Student: How can a binder cover a surface where greasy side chains lie among charged ones? The target is a HIT family protein from Actinomycetes: MTDPRMPMSGGVRTDSPEARPEPCLFCDRTRHRILCESANWYVRHDAYAANPGHVELVTKRHVVSLFDLDGAESAELYGVLLYARRLLVAELGAEPDGWTIGVNDGRAAGRSIDHLHVHLIPRWHGDVPDPRGGIRQCVPNCNPDAWAAATPDALAVDHPKETP

The starting design is a 74-residue minibinder: GNAYIKAQLKFLKSELKFYIKMADPEAAKEFKALREKLKEAAKGVKNEEDLKKVVKEVDKGMDEIVKKIAKARQ

The two are predicted to dock like this:
Amino acid sequence: MTDPRMPMSGGVRTDSPEARPEPCLFCDRTRHRILCESANWYVRHDAYAANPGHVELVTKRHVVSLFDLDGAESAELYGVLLYARRLLVAELGAEPDGWTIGVNDGRAAGRSIDHLHVHLIPRWHGDVPDPRGGIRQCVPNCNPDAWAAATPDALAVDHPKETP
Amino acid sequence: GNAYIKAQLKFLKSELKFYIKMADPEAAKEFKALREKLKEAAKGVKNEEDLKKVVKEVDKGMDEIVKKIAKARQ
């Protein structure tokens, strides 16, 4: 069976890669509170912010995966991120202690809206009880205590006993 | 050395170029003025200490412009 994104035969070309299911919340940028925008992206405030200043960078084109960005979208991404960060710092009145940046790319990664959105989330010391692992906390084998136990000399040393 | 300095200045210029495109016309004028200051300051950069001073001054300028944008939205 042929790939639905490939043309089949001459008279059938009604399928557009940009066709989108309706309604797509992120295709309608008028539904959102906009922090800034470029030619190919807009940055929206999250309606259910995980922390103050939580935004997403959203493609204006209906693109589902980060890996499907075109050249123009790709070329703008880092600049949009930098500008959004500066704006957020100005709006917050101080620089946060850190940032969580990421994409839930695919339903298996927890994406609920099939339109690419890159999270930019300000972080502060104490905003969670234990931040170790960061984005690893959302997958099964996050174990920072194991890292702490293994860190000092895992490569070079017998396990030192308390007795000589 | 000189390759690192050239790369950092090019990146800073490219960042300003992008901000000029993103900003509204009033803020874009300020970013353009900052870009002209960068062009002039870059002529005197001979070492990494000079580079650090230019980066700090331009970075401060970017933050000042963005603070005006944020304040105007309040």

Tutor: It has to bury the greasy groups while leaving the charges water or partners. This mostly helical site mixes L82, Y83 and L87 with E76, R86 and E91, beside a strand carrying L35. The binder faces it mainly with helices 1 and 3. Every structure and outcome here is a computed prediction, not a laboratory measurement. Each mutant is compared with the parent sequence, the best binder design so far.

Student: What does M22Q+D59M+I69Q do?

Tutor: It gives a large predicted loss, with no reliable placement on the target. Binder M22 nestled among target C36, E37, S38, V80 and Y83, binder D59 paired with target R86, and binder I69 touched target L87. Making two greasy contacts polar while removing a salt bridge is plausibly too much.

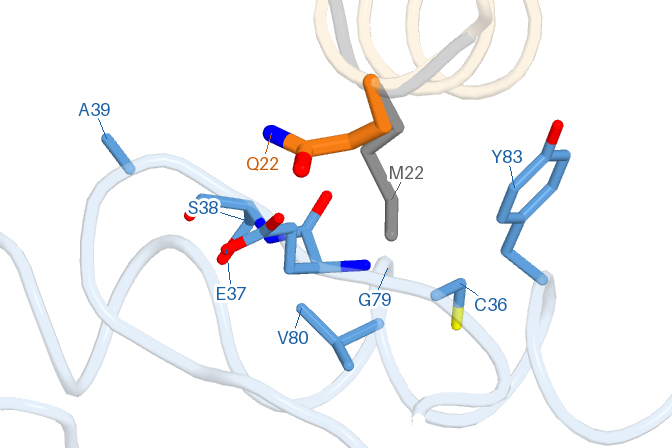
M22Q overlaid on the parent's pose near target C36, V80 and Y83, with the old side chain gray, the new one orange and target residues blue. Throughout, dashed lines are the polar contacts of just the one model drawn; the text goes by what most predictions agree on, which may be fewer bonds.

Student: And F18I+F31L+A70V?

Tutor: The prediction hardly moves. In helix 1, I18 keeps target G79 but drops E76 and V80. In helix 2, L31 lets go of target Y83, while in helix 3, V70 reaches target E91 as well as A90. The lost contacts may be minor, or offset.

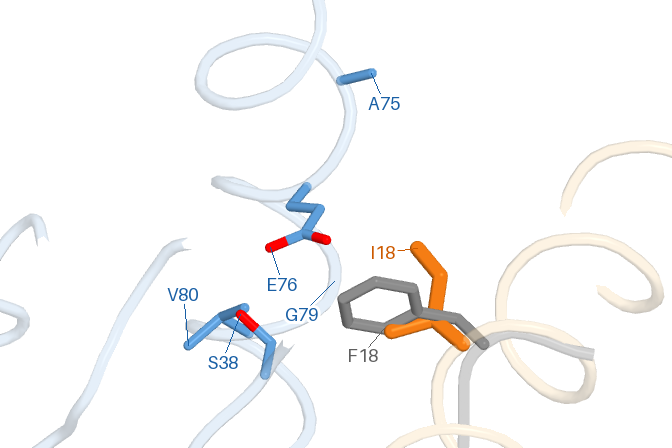
F18I beside target E76, G79 and V80.

Student: What about V66F alone?

Tutor: That is a predicted gain, and it becomes the parent sequence. Valine in helix 3 touched target R86 and L87; phenylalanine also reaches Y83, probably filling space between them. Binder R73 adds contacts with target I34, L35 and L87, although binder Y19 loses its hydrogen bond to R86.

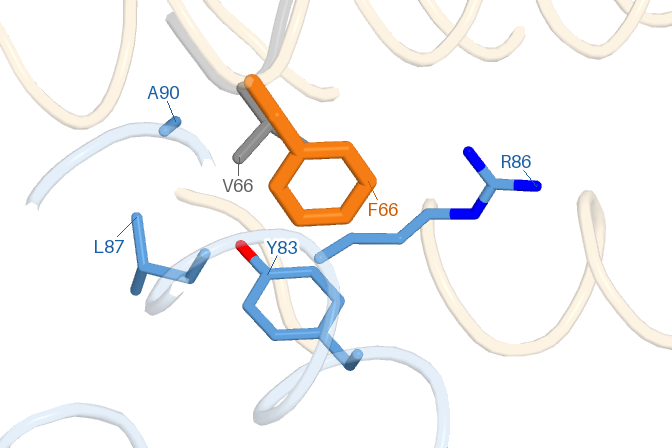
V66F among target Y83, R86 and L87.

Student: How does F18L+F66I+R73Q fare?

Tutor: It comes out about level. Binder L18 and I66 keep their predecessors' neighbors. Q73 gives up the salt bridge to target E91 but still hydrogen-bonds to the target's L35 backbone, so that charge pair seems dispensable here.

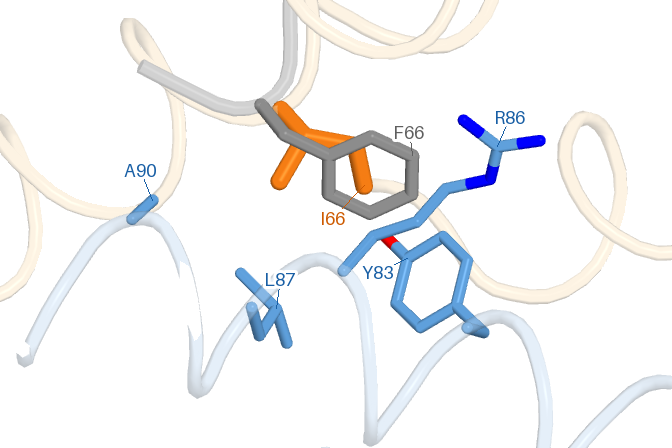
F66I near target Y83, R86 and L87.

Student: Does F18N matter?

Tutor: No real change is predicted. The binder's asparagine loses target E76 and V80 but hydrogen-bonds to the backbone of G79. Position 18 evidently does not need a ring.

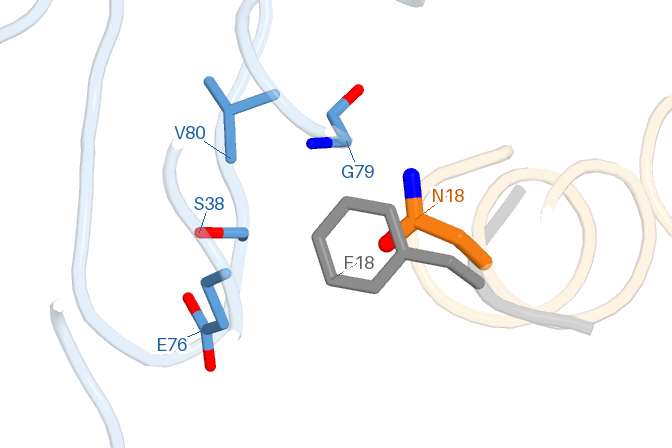
F18N beside target E76, G79 and V80.

Student: And E15V+A23M+F66Y?

Tutor: The predicted loss is large, and the binder finds no dependable pose. Its E15 lay against target L82, and A23, in a loop, grazed target Y83. Y66 might push a hydroxyl into a greasy space, but any of the three could be responsible.

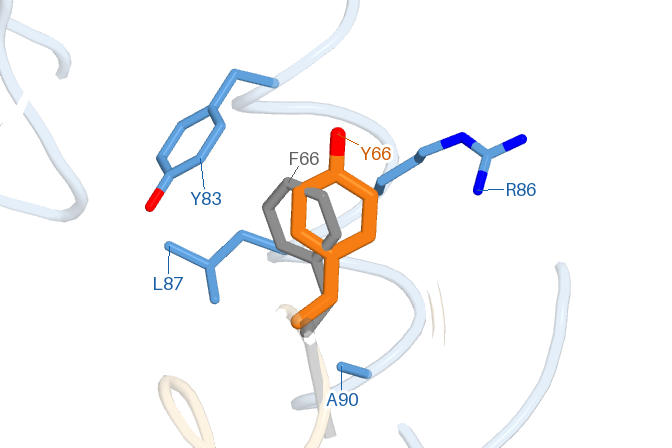
F66Y with target Y83, R86 and L87.

Student: What comes of F18L+F31M+M62W?

Tutor: Essentially a tie. Binder L18 retains target E76 and G79, and M31 only brushes target Y83, as F31 did. W62 in helix 3 rests against target R86 like the methionine, so the extra bulk brings no new partner.

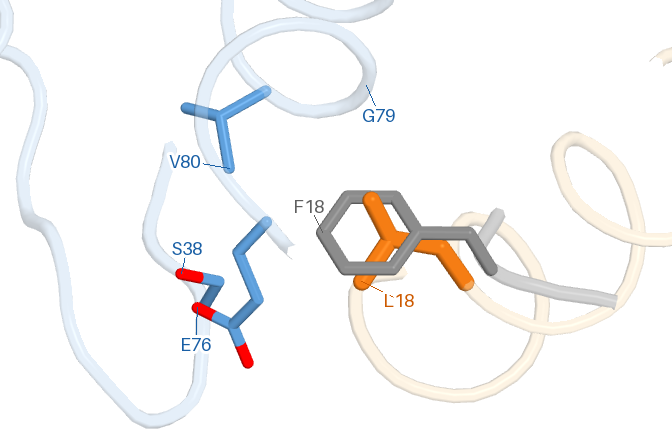
F18L near target E76, G79 and V80.

Student: What does M22W do by itself?

Tutor: It brings a predicted loss. Tryptophan touches target S38 and A39, abandoning C36, E37, V80 and Y83. A flexible methionine can probably settle between the target's strand and helix where a broad, rigid ring cannot.

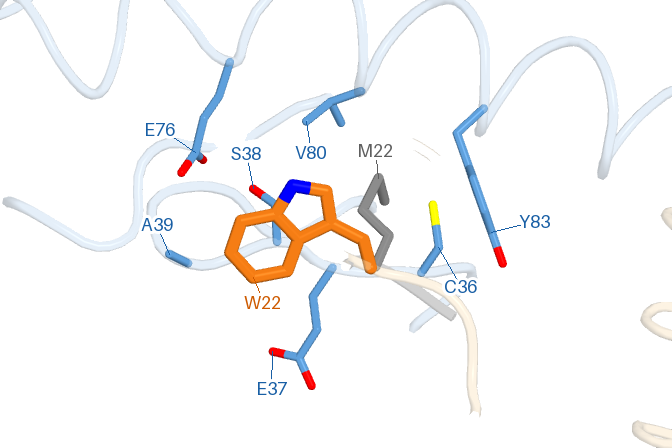
M22W beside target C36, S38, A39 and Y83.

Student: And F11V+K67Y+R73V?

Tutor: A heavy predicted loss, leaving the pose uncertain. Binder F11 covered target Y78, while K67 scarcely met target A90. Valine at 73 cannot replace arginine's hydrogen bonds to the target's I34 and L35 backbone. Either shortened side chain could matter.

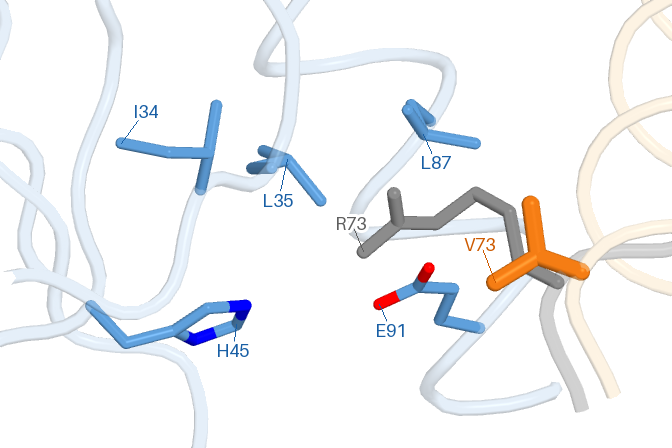
R73V overlaid on the parent's pose near target I34, L35 and E91.

Student: How about E15D+D59G+F66W?

Tutor: This mutant suffers a large predicted loss. Binder D15 hardly reaches target L82, and G59 forfeits the salt bridge to target R86; glycine also tends to weaken helices. W66 keeps the same neighbors, but helix 1 contacts shift, with binder F11 leaving target Y78. The causes cannot be separated.

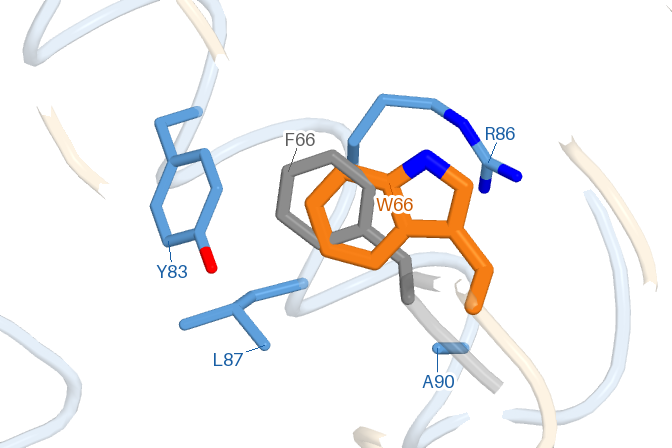
F66W among target Y83, R86 and L87.

Student: What happens with F18L+Y19F+M62L?

Tutor: A predicted gain, so all three join F66 in the parent sequence. Binder L18 touches target E76 and G79, F19 keeps target L82 and Y83, and L62 keeps target R86. Binder F31 regains firm contact with Y83. Shedding a hydroxyl beside greasy residues may help, but the contacts change little and no mutation can take sole credit.

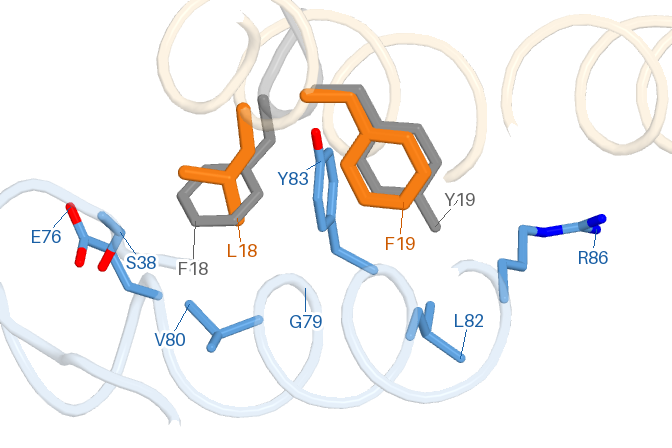
Y19F and F18L near target G79, L82 and Y83.

Student: And E15Q+F31V+K67W?

Tutor: The prediction stays about the same. Binder Q15 still lies against target L82, suggesting the charge is unnecessary. V31 loses target Y83, and W67, despite its size, only skims target A90.

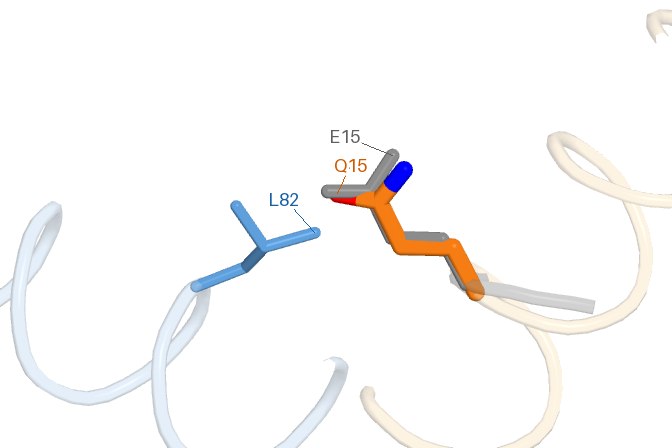
E15Q beside target L82.

Student: What of F19W+A70Q+R73I?

Tutor: The result is a large predicted loss, without a trustworthy pose. Binder position 19 grows beside target L82 and Y83, and position 70 grows where alanine sat close to target A90 and E91. Isoleucine at 73 has no polar tip for the target's L35 backbone. Crowding or that missing bond could explain it.

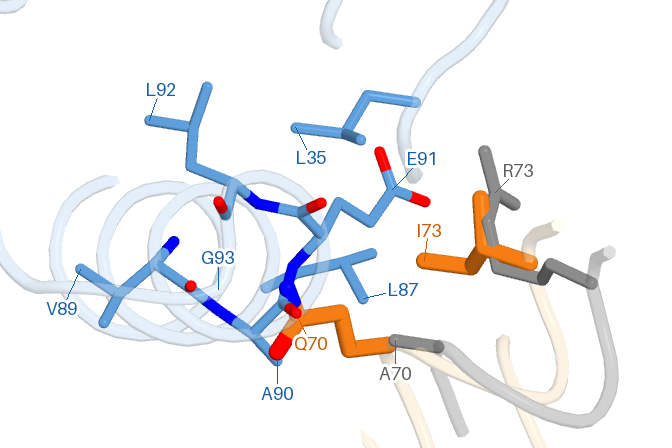
R73I and A70Q overlaid on the parent's pose near target L35, A90 and E91.

Student: And E15K+F19M+R73Y?

Tutor: Here the predicted loss is severe. Binder K15 and M19 keep their neighbors, but Y73 only grazes target L35 and E91, losing both hydrogen bond and salt bridge. Lysine's positive charge might also sit poorly near target R86.

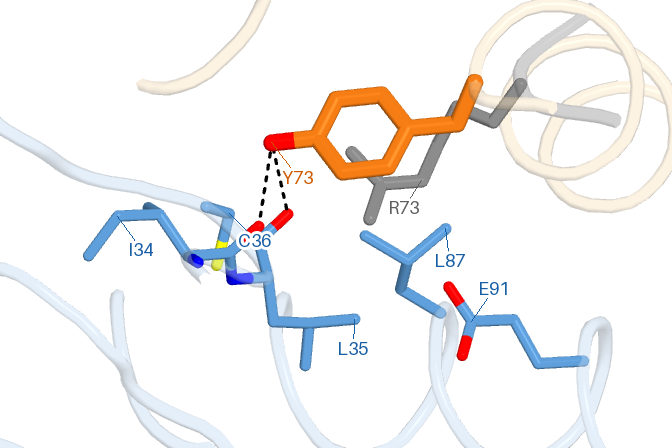
R73Y near target L35, L87 and E91.

Student: What does F66L do alone?

Tutor: It produces a predicted loss. Leucine still touches target Y83, R86 and L87, so the contacts do not explain it. Perhaps its shape fills the space less well than the ring.

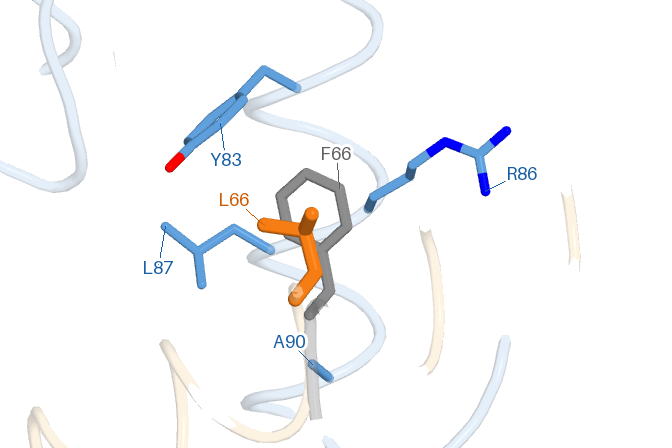
F66L among target Y83, R86 and L87.

Student: And F19W alone?

Tutor: Neither gain nor loss is predicted. Tryptophan keeps target L82 and Y83, reaches R86 and hydrogen-bonds to the G79 backbone. Since it is tolerated, suspicion in F19W+A70Q+R73I shifts toward the other two mutations.

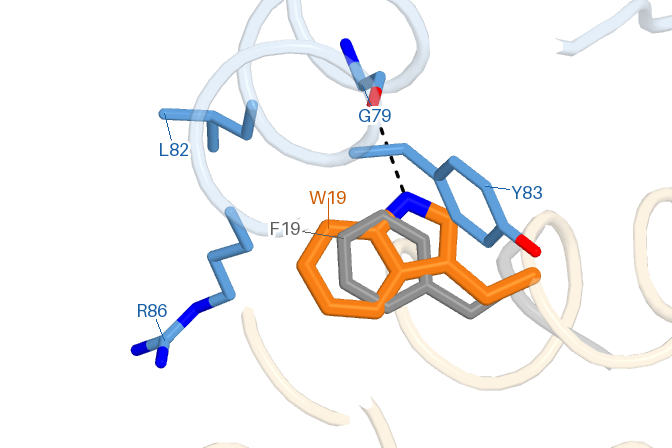
F19W with target G79, L82, Y83 and R86.

Student: How does F66M compare?

Tutor: It roughly matches the parent sequence. Methionine holds target Y83, R86 and L87, perhaps flexing to fit where leucine does not. Aromaticity is therefore not essential at binder position 66.

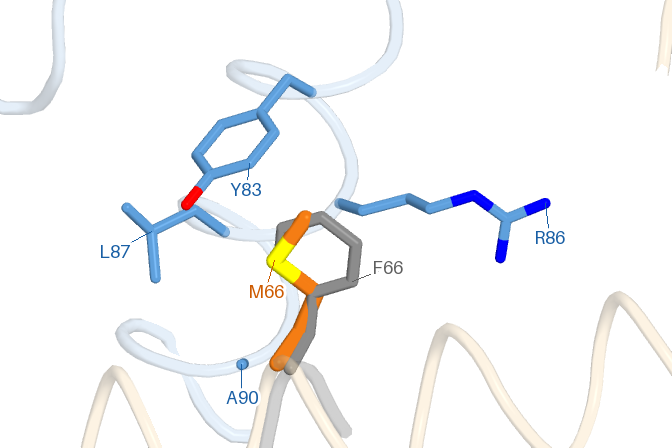
F66M among target Y83, R86 and L87.

Student: And F19Y+F66M+R73V?

Tutor: Together they give a predicted loss. Binder Y19 hydrogen-bonds to the target's Y83 backbone but leaves L82, M66 keeps its neighbors, and V73 has no lasting contact. F66M was neutral alone, which points toward position 19 or 73.

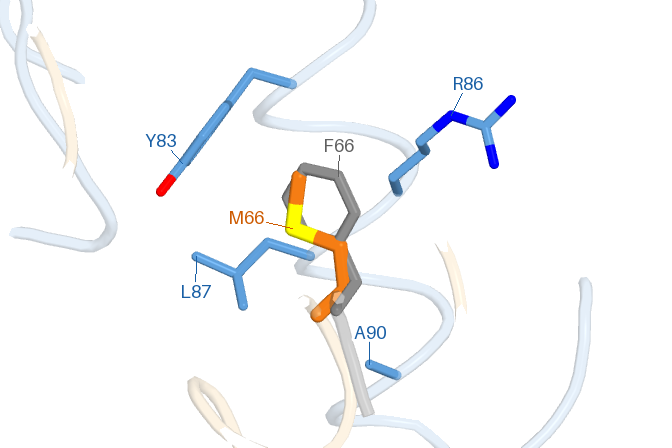
F66M near target Y83, R86 and L87.

Student: What about F31M+F66L+R73Q?

Tutor: That is a predicted loss. Binder M31 loosens from target Y83, and Q73 keeps only the hydrogen bond to the target's L35 backbone. L66 retains its neighbors, yet F66L was a loss alone and may account for this result.

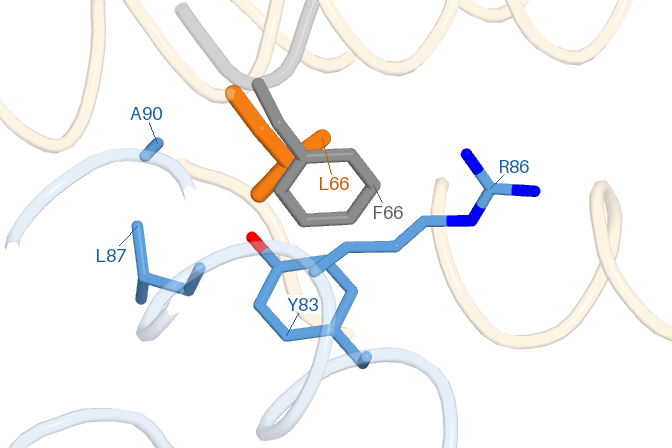
F66L beside target Y83, R86 and L87.

Student: Which design is best overall?

Tutor: The one carrying F18L+Y19F+M62L+V66F, a large predicted gain over the start, with a confidently modelled interface: GNAYIKAQLKFLKSELKLFIKMADPEAAKEFKALREKLKEAAKGVKNEEDLKKVVKEVDKGLDEIFKKIAKARQ

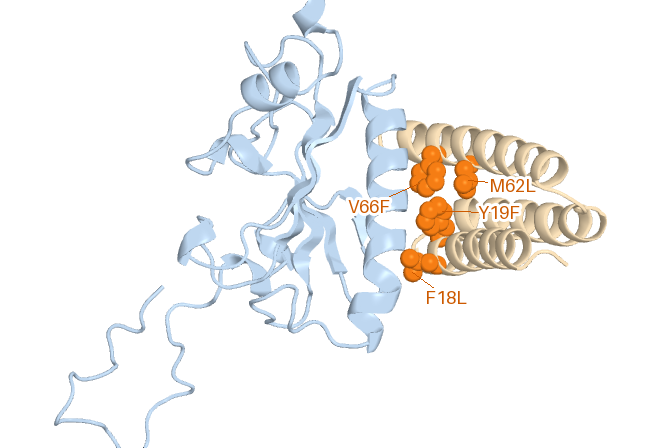
The final complex, with the target pale blue, the binder pale orange and side chains that differ from the start as orange spheres.

Student: What does this target want from a binder?

Tutor: The predictions favor a hydrophobic center around target Y83 and L87. Binder position 66 does best with phenylalanine or methionine, and less well with valine or leucine. Position 22 prefers methionine to tryptophan, and position 19 accepts phenylalanine or tryptophan against target L82 and Y83. The best design also has F11 over target Y78 and L62 along target R86, though neither is tested alone.

At the edges, the predictions favor keeping binder D59 and D63 paired with target R86, and a polar side chain at 73 that reaches the target's L35 backbone, preferably arginine. Hydrophobic or aromatic replacements at 73 and removal of D59 appear only in losing combinations, so both are best avoided. Binder positions 18 and 31 look the most forgiving.